The starting design is a nanobody (VHH) directed at acyl carrier protein from Thermotoga.

Target sequence: MGGLHVERKKLMAKFVEIASEKMGKDLETVDEENTFEELGFDSIDVIDLVMFFEDEFALRIEDEEISKIRKVKDLIDIVIKKLEEIDDEVSEG

Starting nanobody: EVQLVESGGGLVQAGGSLRLFCAASGFTETYYTDSWLRQAPGKRREWVALIYADGYTEYADSVKDRFTISRDNAKNTVSLQMNSLKPEDTAIYFCARMVFTEIGGEVIIRLYWGQGTQVTVSS

This is the structural model for those sequences.
Amino acid sequence: MGGLHVERKKLMAKFVEIASEKMGKDLETVDEENTFEELGFDSIDVIDLVMFFEDEFALRIEDEEISKIRKVKDLIDIVIKKLEEIDDEVSEG
Amino acid sequence: EVQLVESGGGLVQAGGSLRLFCAASGFTETYYTDSWLRQAPGKRREWVALIYADGYTEYADSVKDRFTISRDNAKNTVSLQMNSLKPEDTAIYFCARMVFTEIGGEVIIRLYWGQGTQVTVSS
């Protein structure tokens, strides 16, 4: 992704792309309120997914934050929060 | 009723070029992300190129600088220009569309796939 202003929809698209290509999970419909368990993800899958997001966006997500992830929206919210912290710093410039 | 149809596949010699087209029909949504994926015999499907609703594009490293994804909103088509083709580009190429809806502020994605078009690159 280019830029610091990443829309929720782009992050959802990235999740679907990673799940399909990197993790072999072929999703047809994803609601951000779905739990990862409902989508067939176990805890190892969620950790891998987080690592892919960290690499893609050059982010650090703490273990305490990862442990609270249950729904797709939980991950997306954390990533948005991290990106907004970067965006706020740039906006001050 | 919604449909994605790929075309433009064929046999081409190494070093050659080919342009794939994906025609979308029956879609009423205006916010979507389109992509091309490919699957070679006996291999996993792999991501090739993606174009977001705002026009931003991404490419797999293996095709970067050789392939170009583009969108024609007037014709409701997505194309993939493939240059400097190599035998390892031989695969069935699929287009896919992620359609976004919001219900009560929640984002929902529905993923649609085409049937695929064969590209064969001979040495």
């Amino acid at each position: 992704m280019g830029g610091l202003h990443v829309e929720r929809k782009k992050l959802m698209a990235k999740f679907v792309e990673i799940a399909s290509e990197k993790m072999g999970k072929d999703l047809e419909t994803v609601d951000e309120e779905n739990t990862f368990e409902e989508l067939g993800f176990d805890s190892i899958d969620v950790i891998d997914l987080v690592m892919f997001f960290e690499d893609e966006f050059a982010l650090r997500i703490e273990d305490e934050e990862i442990s609270k992830i249950r729904k797709v929206k939980d991950l997306i919210d954390i990533v948005i929060k991290k990106l907004e912290e970067i965006d706020d710093e740039v906006s001050e410039g | 009723e919604v449909q994605l149809v790929e075309s433009g596949g064929g046999l081409v010699q190494a070093g050659g070029s080919l342009r794939l087209f994906c025609a979308a029909s029956g879609f009423t949504e205006t916010y979507y992300t389109d992509s091309w994926l490919r699957q070679a015999p006996g291999k996993r499907r792999e991501w090739v190129a993606l174009i977001y609703a705002d026009g931003y594009t991404e490419y797999a490293d293996s095709v970067k600088d050789r392939f170009t994804i583009s969108r024609d909103n007037a014709k409701n088509t997505v194309s993939l220009q493939m240059n400097s083709l190599k035998p390892e580009d031989t695969a069935i190429y699929f287009c896919a569309r992620m359609v976004f809806t919001e219900i009560g502020g929640e984002v929902i994605i529905r993923l649609y796939w085409g049937q695929g078009t064969q590209v064969t690159v001979s040495s």

All structures here are generated by computation, and the effects on binding are predicted from them rather than measured. Residues are numbered sequentially along each chain, not by an antibody convention.

CDR3 supplies most of the interface. Its Val107, Ile109 and Leu111 form backbone hydrogen bonds with target Glu32, Val30 and Glu28, respectively, while its Met98, Phe100 and Glu102 lie against a target helix. CDR1 and CDR2 meet lysines on that helix, and framework residues Arg45 and Trp47 reach target Asp26 and Glu17/Glu21, respectively. Each round is compared with the parent, meaning the best design so far.

## Round 1: Ile109Arg

In CDR3, Ile109 rests against target Met12 and pairs its backbone with Val30. Replacing it with arginine is expected to reduce affinity sharply. No reliable pose emerges, but a long, charged side chain probably suits this hydrophobic spot poorly.

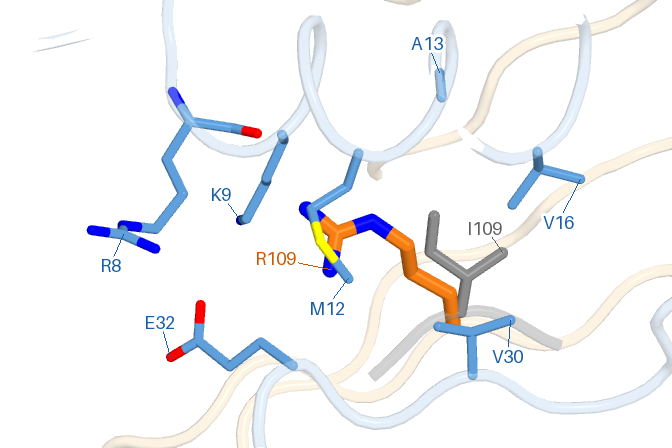
Ile109Arg is laid onto the parent's pose, with the old side chain gray, the new one orange and target residues, including Met12 and Val30, blue. Only one of the repeated predictions is pictured each time, with dashes for its possible hydrogen bonds; only those that persist from model to model count as bonds in the text.

## Round 2: Glu102Lys

This mutation reverses the charge of CDR3 Glu102, which forms a salt bridge with target Lys9. It is computed to be highly unfavorable. The variant cannot be placed with confidence; a likely cause is that attraction to Lys9 becomes repulsion.

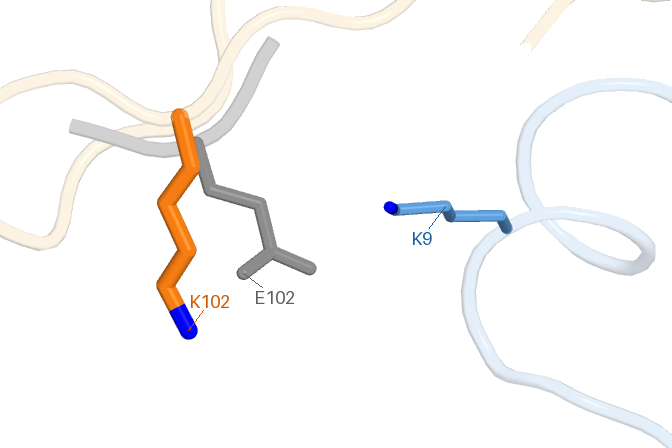
Glu102Lys is overlaid on the parent's pose beside target Lys9.

## Round 3: Arg110Tyr

Arg110 in CDR3 only grazes target Glu28 and Thr29. Tyrosine here is expected to reduce affinity. The resulting pose is uncertain, and arginine's sparse contacts do not explain the loss.

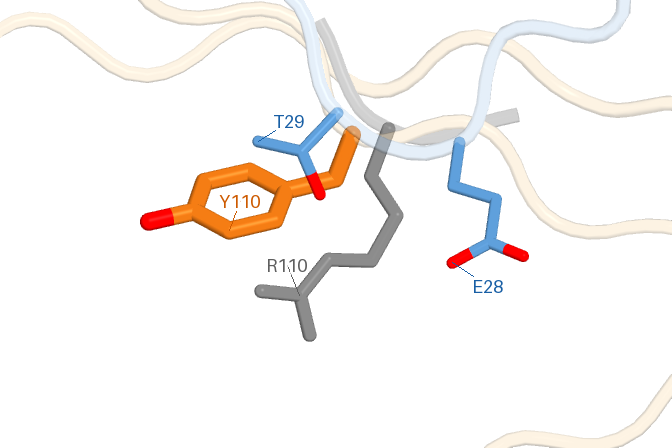
Arg110Tyr is shown near target Glu28 and Thr29.

## Round 4: Phe100Gly

Glycine removes the CDR3 ring that lies against target Lys9 and Ala13. The change is computed to be strongly unfavorable. There is no dependable pose to inspect, though lost packing and a more flexible loop are both plausible reasons.

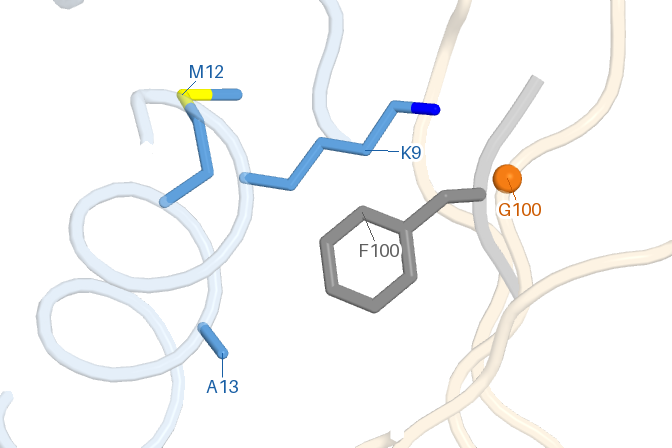
Phe100Gly is superimposed on the parent's pose with target Lys9, Met12 and Ala13.

## Round 5: Glu106Tyr

CDR3 Glu106 touches target Glu32 and Glu33, with its negative charge close to those of Asp31 and Glu33. Substituting tyrosine is expected to leave affinity about the same, so the parent stays. The ring contacts target Glu32, Glu33 and Lys73, but removing the repulsion this way is apparently not enough.

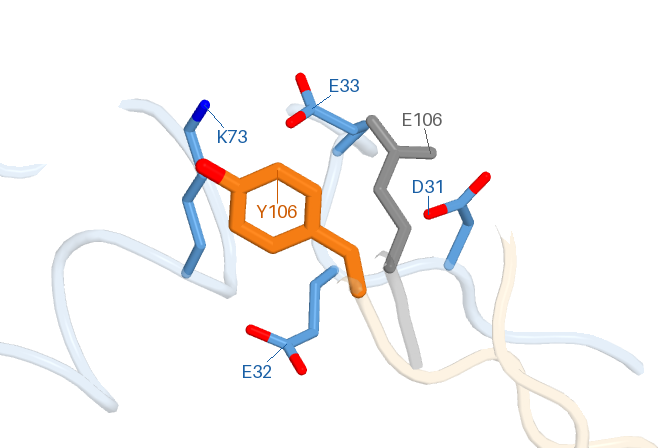
Glu106Tyr appears among target Asp31, Glu32, Glu33 and Lys73.

## Round 6: Glu106Arg

The same glutamate, facing the target's acidic run from Asp31 to Glu33, now becomes arginine. This is expected to enhance affinity greatly, and the variant becomes the parent. Arg106 touches all three acids and forms a salt bridge with Asp31, although binder Val107 loses its packing against Glu32. Since neutral tyrosine makes little difference, the gain probably comes from the complementary charge.

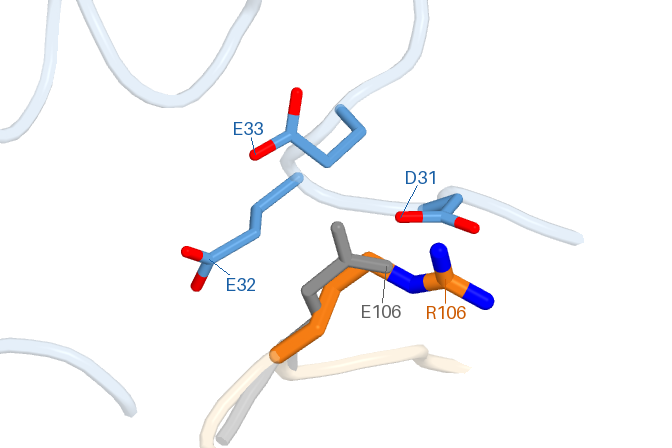
Glu106Arg is shown with target Asp31, Glu32 and Glu33.

## Round 7: Leu111Arg

Leu111 in CDR3 leans on target Glu28 and shares a backbone hydrogen bond with it. Arginine in its place is computed to be very unfavorable. The backbone bond survives, packing shifts to target Val16, and binder Trp47 gains a hydrogen bond to target Glu17. The cost may lie in bringing a bulky, charged group against nonpolar Val16.

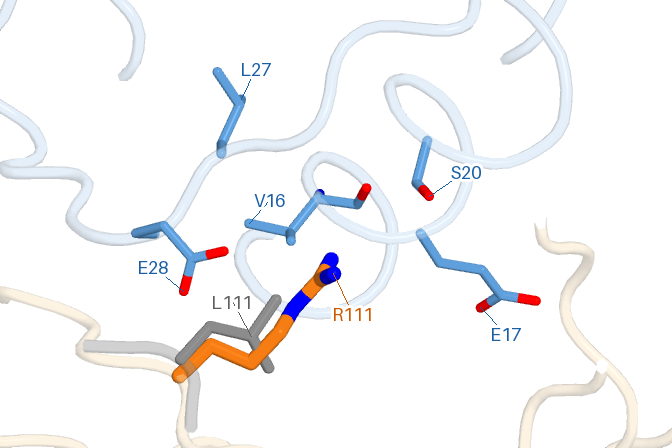
Leu111Arg is drawn with target residues including Val16, Leu27 and Glu28.

## Round 8: Met98His

Histidine replaces CDR3 Met98, which covers Ala13 and Val16 on the target helix. The mutation is expected to reduce affinity substantially. His98 keeps only the Val16 contact, suggesting that a rigid, more polar ring cannot follow this surface as methionine does.

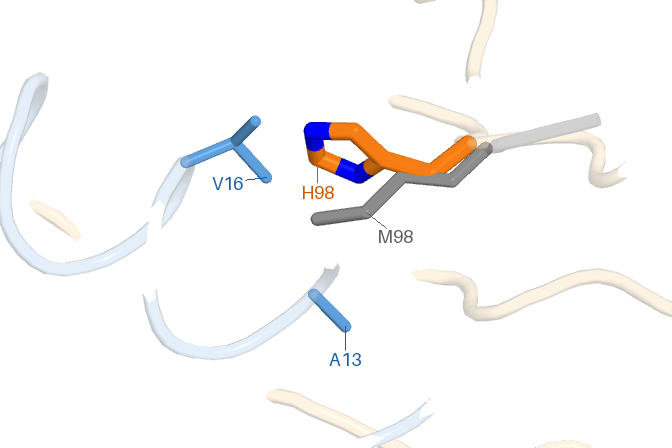
Met98His is shown beside target Ala13 and Val16.

## Round 9: Phe100Leu

In the current parent, binder Phe100 rests on target Lys9. Exchanging it for leucine is computed to be strongly unfavorable. Leucine still touches Lys9, but binder Glu102 loses its salt bridge to that lysine. Taken with the glycine result, this suggests that the broad ring helps hold Lys9 in place.

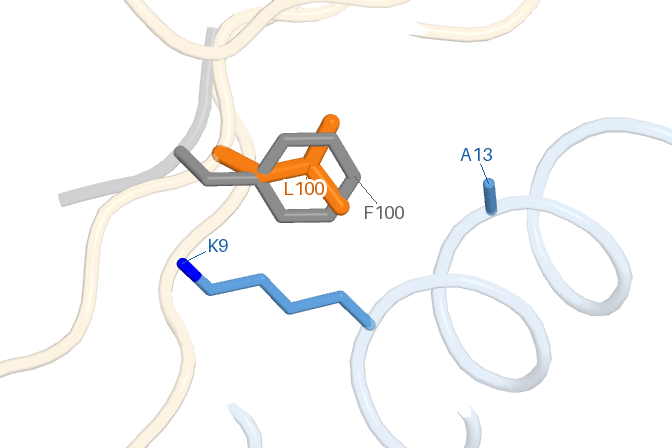
Phe100Leu appears with target Lys9 and Ala13.

## Round 10: Val107Ile

CDR3 Val107 contacts target Lys9 and Met12 and hydrogen-bonds to Glu32. Isoleucine, one carbon larger, is expected to enhance affinity and is carried forward. It keeps those interactions and also reaches target Arg8, probably filling more space while preserving the branched shape that suits an extended backbone.

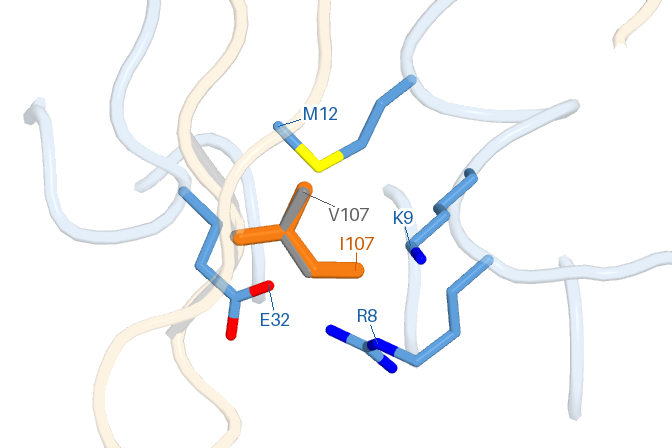
Val107Ile is shown among target Arg8, Lys9, Met12 and Glu32.

## Round 11: Tyr31Asp

In CDR1, Tyr31 hydrogen-bonds to target Glu7 and lies against Lys9. Aspartate here is computed to be roughly neutral, and the parent is unchanged. Asp31 still touches Lys9 and trades the Glu7 bond for a salt bridge to the lysine, apparently an even exchange.

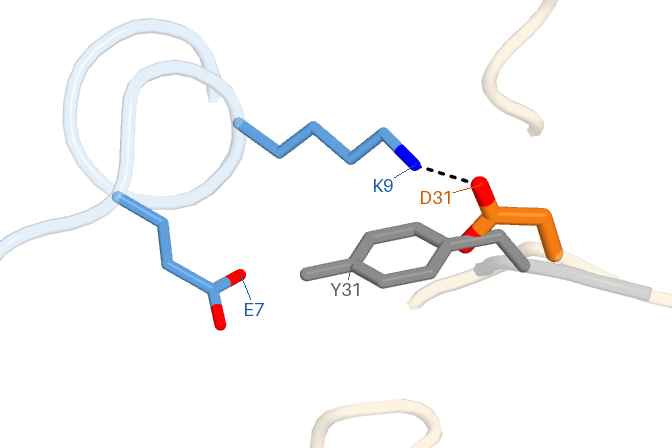
Tyr31Asp is drawn beside target Glu7 and Lys9.

## Round 12: Leu111Lys

Lysine replaces binder Leu111, which sits against target Glu28. This is expected to reduce affinity. The backbone hydrogen bond remains, but the packing disappears and no salt bridge forms. Both lysine and arginine seem to fit less well than nonpolar leucine, despite the nearby acid.

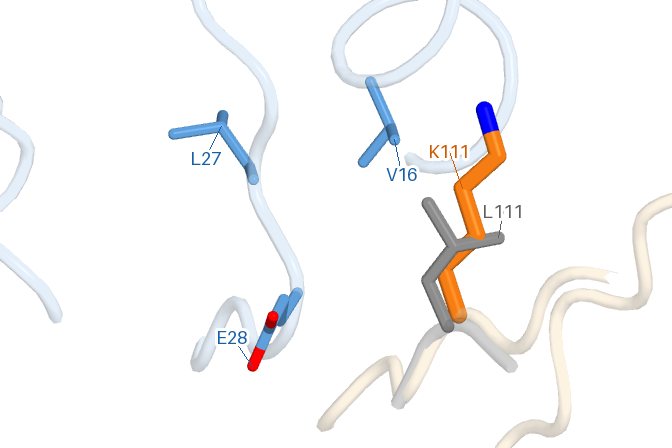
Leu111Lys is shown with target Val16, Leu27 and Glu28.

## Round 13: Ile107Phe and Ile109Glu

Two CDR3 residues change together: Ile107, which touches target Arg8, Lys9 and Met12, and Ile109, which also touches Met12. The pair is computed to be highly unfavorable. Both positions keep their contacts and Phe107 adds packing against target Glu32, but binder Glu102 loses its salt bridge. A charge beside Met12, an oversized ring, or both could be responsible.

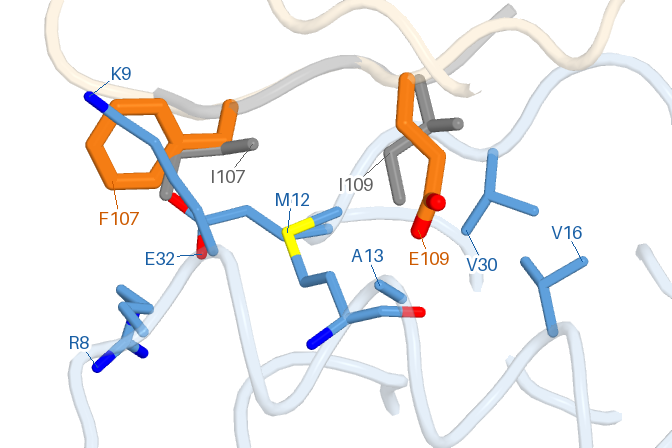
Ile107Phe and Ile109Glu appear with target residues including Arg8, Lys9, Met12 and Glu32.

## Round 14: Tyr31Asp and Ile109Leu

Aspartate again replaces binder Tyr31, next to target Glu7 and Lys9, while leucine replaces binder Ile109 on target Met12. Together they are computed to be favorable, and both enter the parent. Asp31 forms its salt bridge with Lys9, and Leu109 reaches target Val16 while keeping Met12 and the backbone bond to Val30. Because Tyr31Asp alone is neutral, leucine's wider packing is the likelier source of the gain, though the two may cooperate.

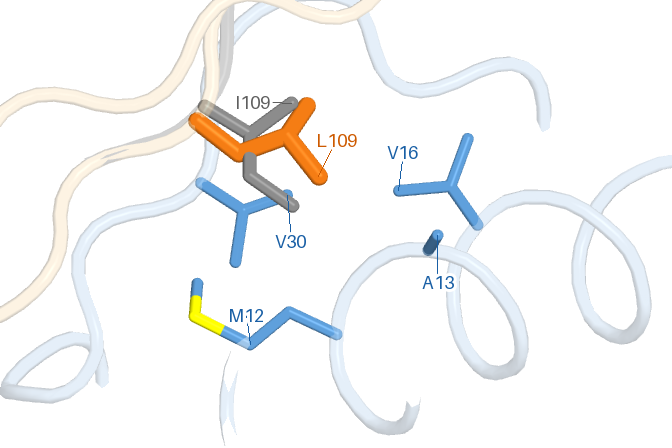
Ile109Leu is shown against target Met12, Ala13, Val16 and Val30.

## Round 15: Tyr56Lys

Tyr56 in CDR2 has only a glancing contact with target Lys10. With lysine here, predicted affinity hardly moves, and the mutation is not kept. Lys56 brings a like charge near Lys10, while binder Glu102 and Ile107 pick up contacts with target His5 and Glu102 loses its packing against Lys9. These shifts may offset one another.

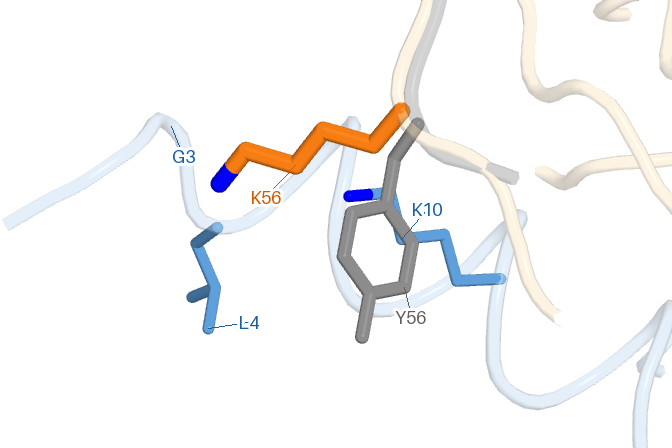
Tyr56Lys is drawn near target Gly3, Leu4 and Lys10.

## Round 16: Glu58Ala

CDR2 Glu58 forms a salt bridge with target Lys14 but also sits near acidic Glu17. Trimming it to alanine is computed to be about neutral, so the parent stands. Ala58 makes no lasting contact, and perhaps an attraction and a repulsion vanish together.

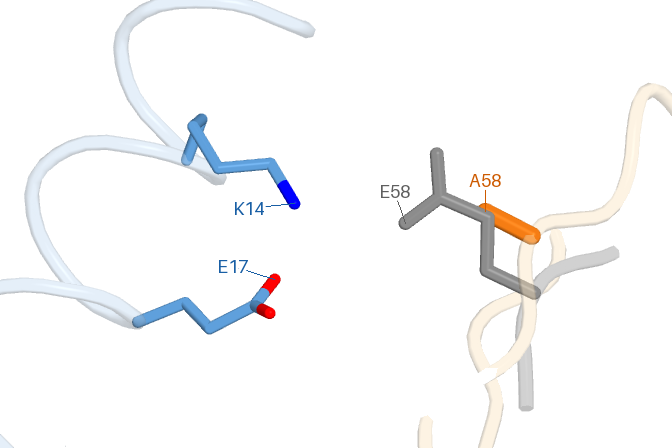
Glu58Ala is shown with target Lys14 and Glu17.

## Round 17: Tyr56Asp

Binder Tyr56, just brushing target Lys10, now becomes aspartate. Affinity is expected to stay much the same, and tyrosine is retained. Asp56 does form a salt bridge with Lys10, but since neither charge matters much here, the position is probably peripheral.

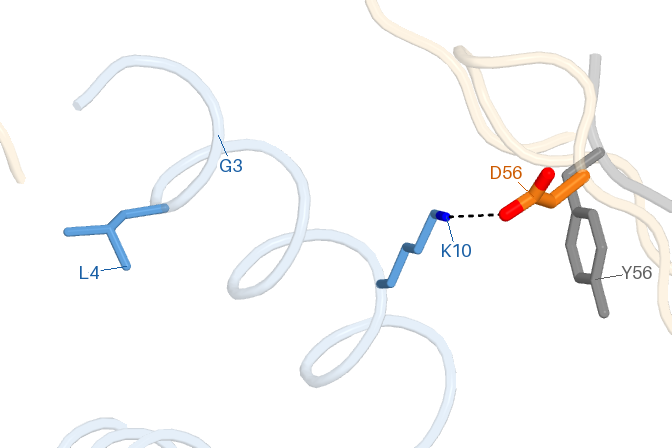
Tyr56Asp appears near target Gly3, Leu4 and Lys10.

## The best design and what the target favors

The best design comes from round 14 and carries Tyr31Asp, Glu106Arg, Val107Ile and Ile109Leu. Its interface is modelled with confidence, and together the mutations are expected to enhance affinity greatly over the start.

Final nanobody: EVQLVESGGGLVQAGGSLRLFCAASGFTETDYTDSWLRQAPGKRREWVALIYADGYTEYADSVKDRFTISRDNAKNTVSLQMNSLKPEDTAIYFCARMVFTEIGGRIILRLYWGQGTQVTVSS

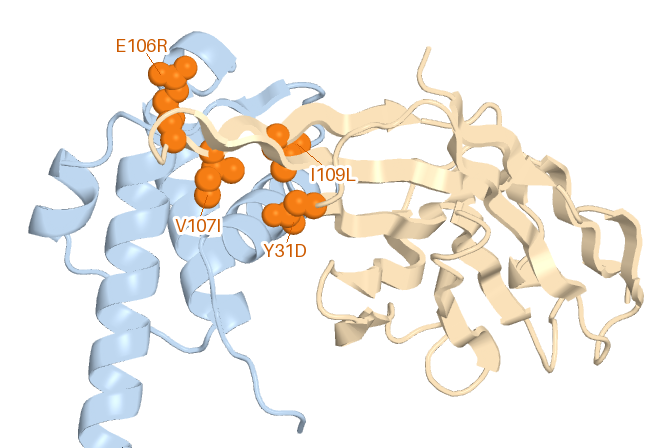
The final complex shows the target in pale blue and the binder in pale orange, with side chains that differ from the start as orange spheres.

The predictions favor a CDR3 that pairs its backbone with target Glu28, Val30 and Glu32 and covers Met12, Ala13 and Val16 with nonpolar side chains. Among those tried, the preferred binder residues are methionine at 98, isoleucine at 107, and leucine at 111 and probably 109. Around this core, they favor arginine at binder position 106 facing target Asp31, phenylalanine at 100 and glutamate at 102 against target Lys9, and keeping binder Arg110.

They argue against charged side chains at binder positions 109 and 111, histidine at 98, a smaller residue at 100 and a positive charge at 102. Single mutations at 31, 56 and 58 barely change predicted affinity even when a salt bridge is made or lost, so a new charge pair is not in itself a reason to expect tighter binding.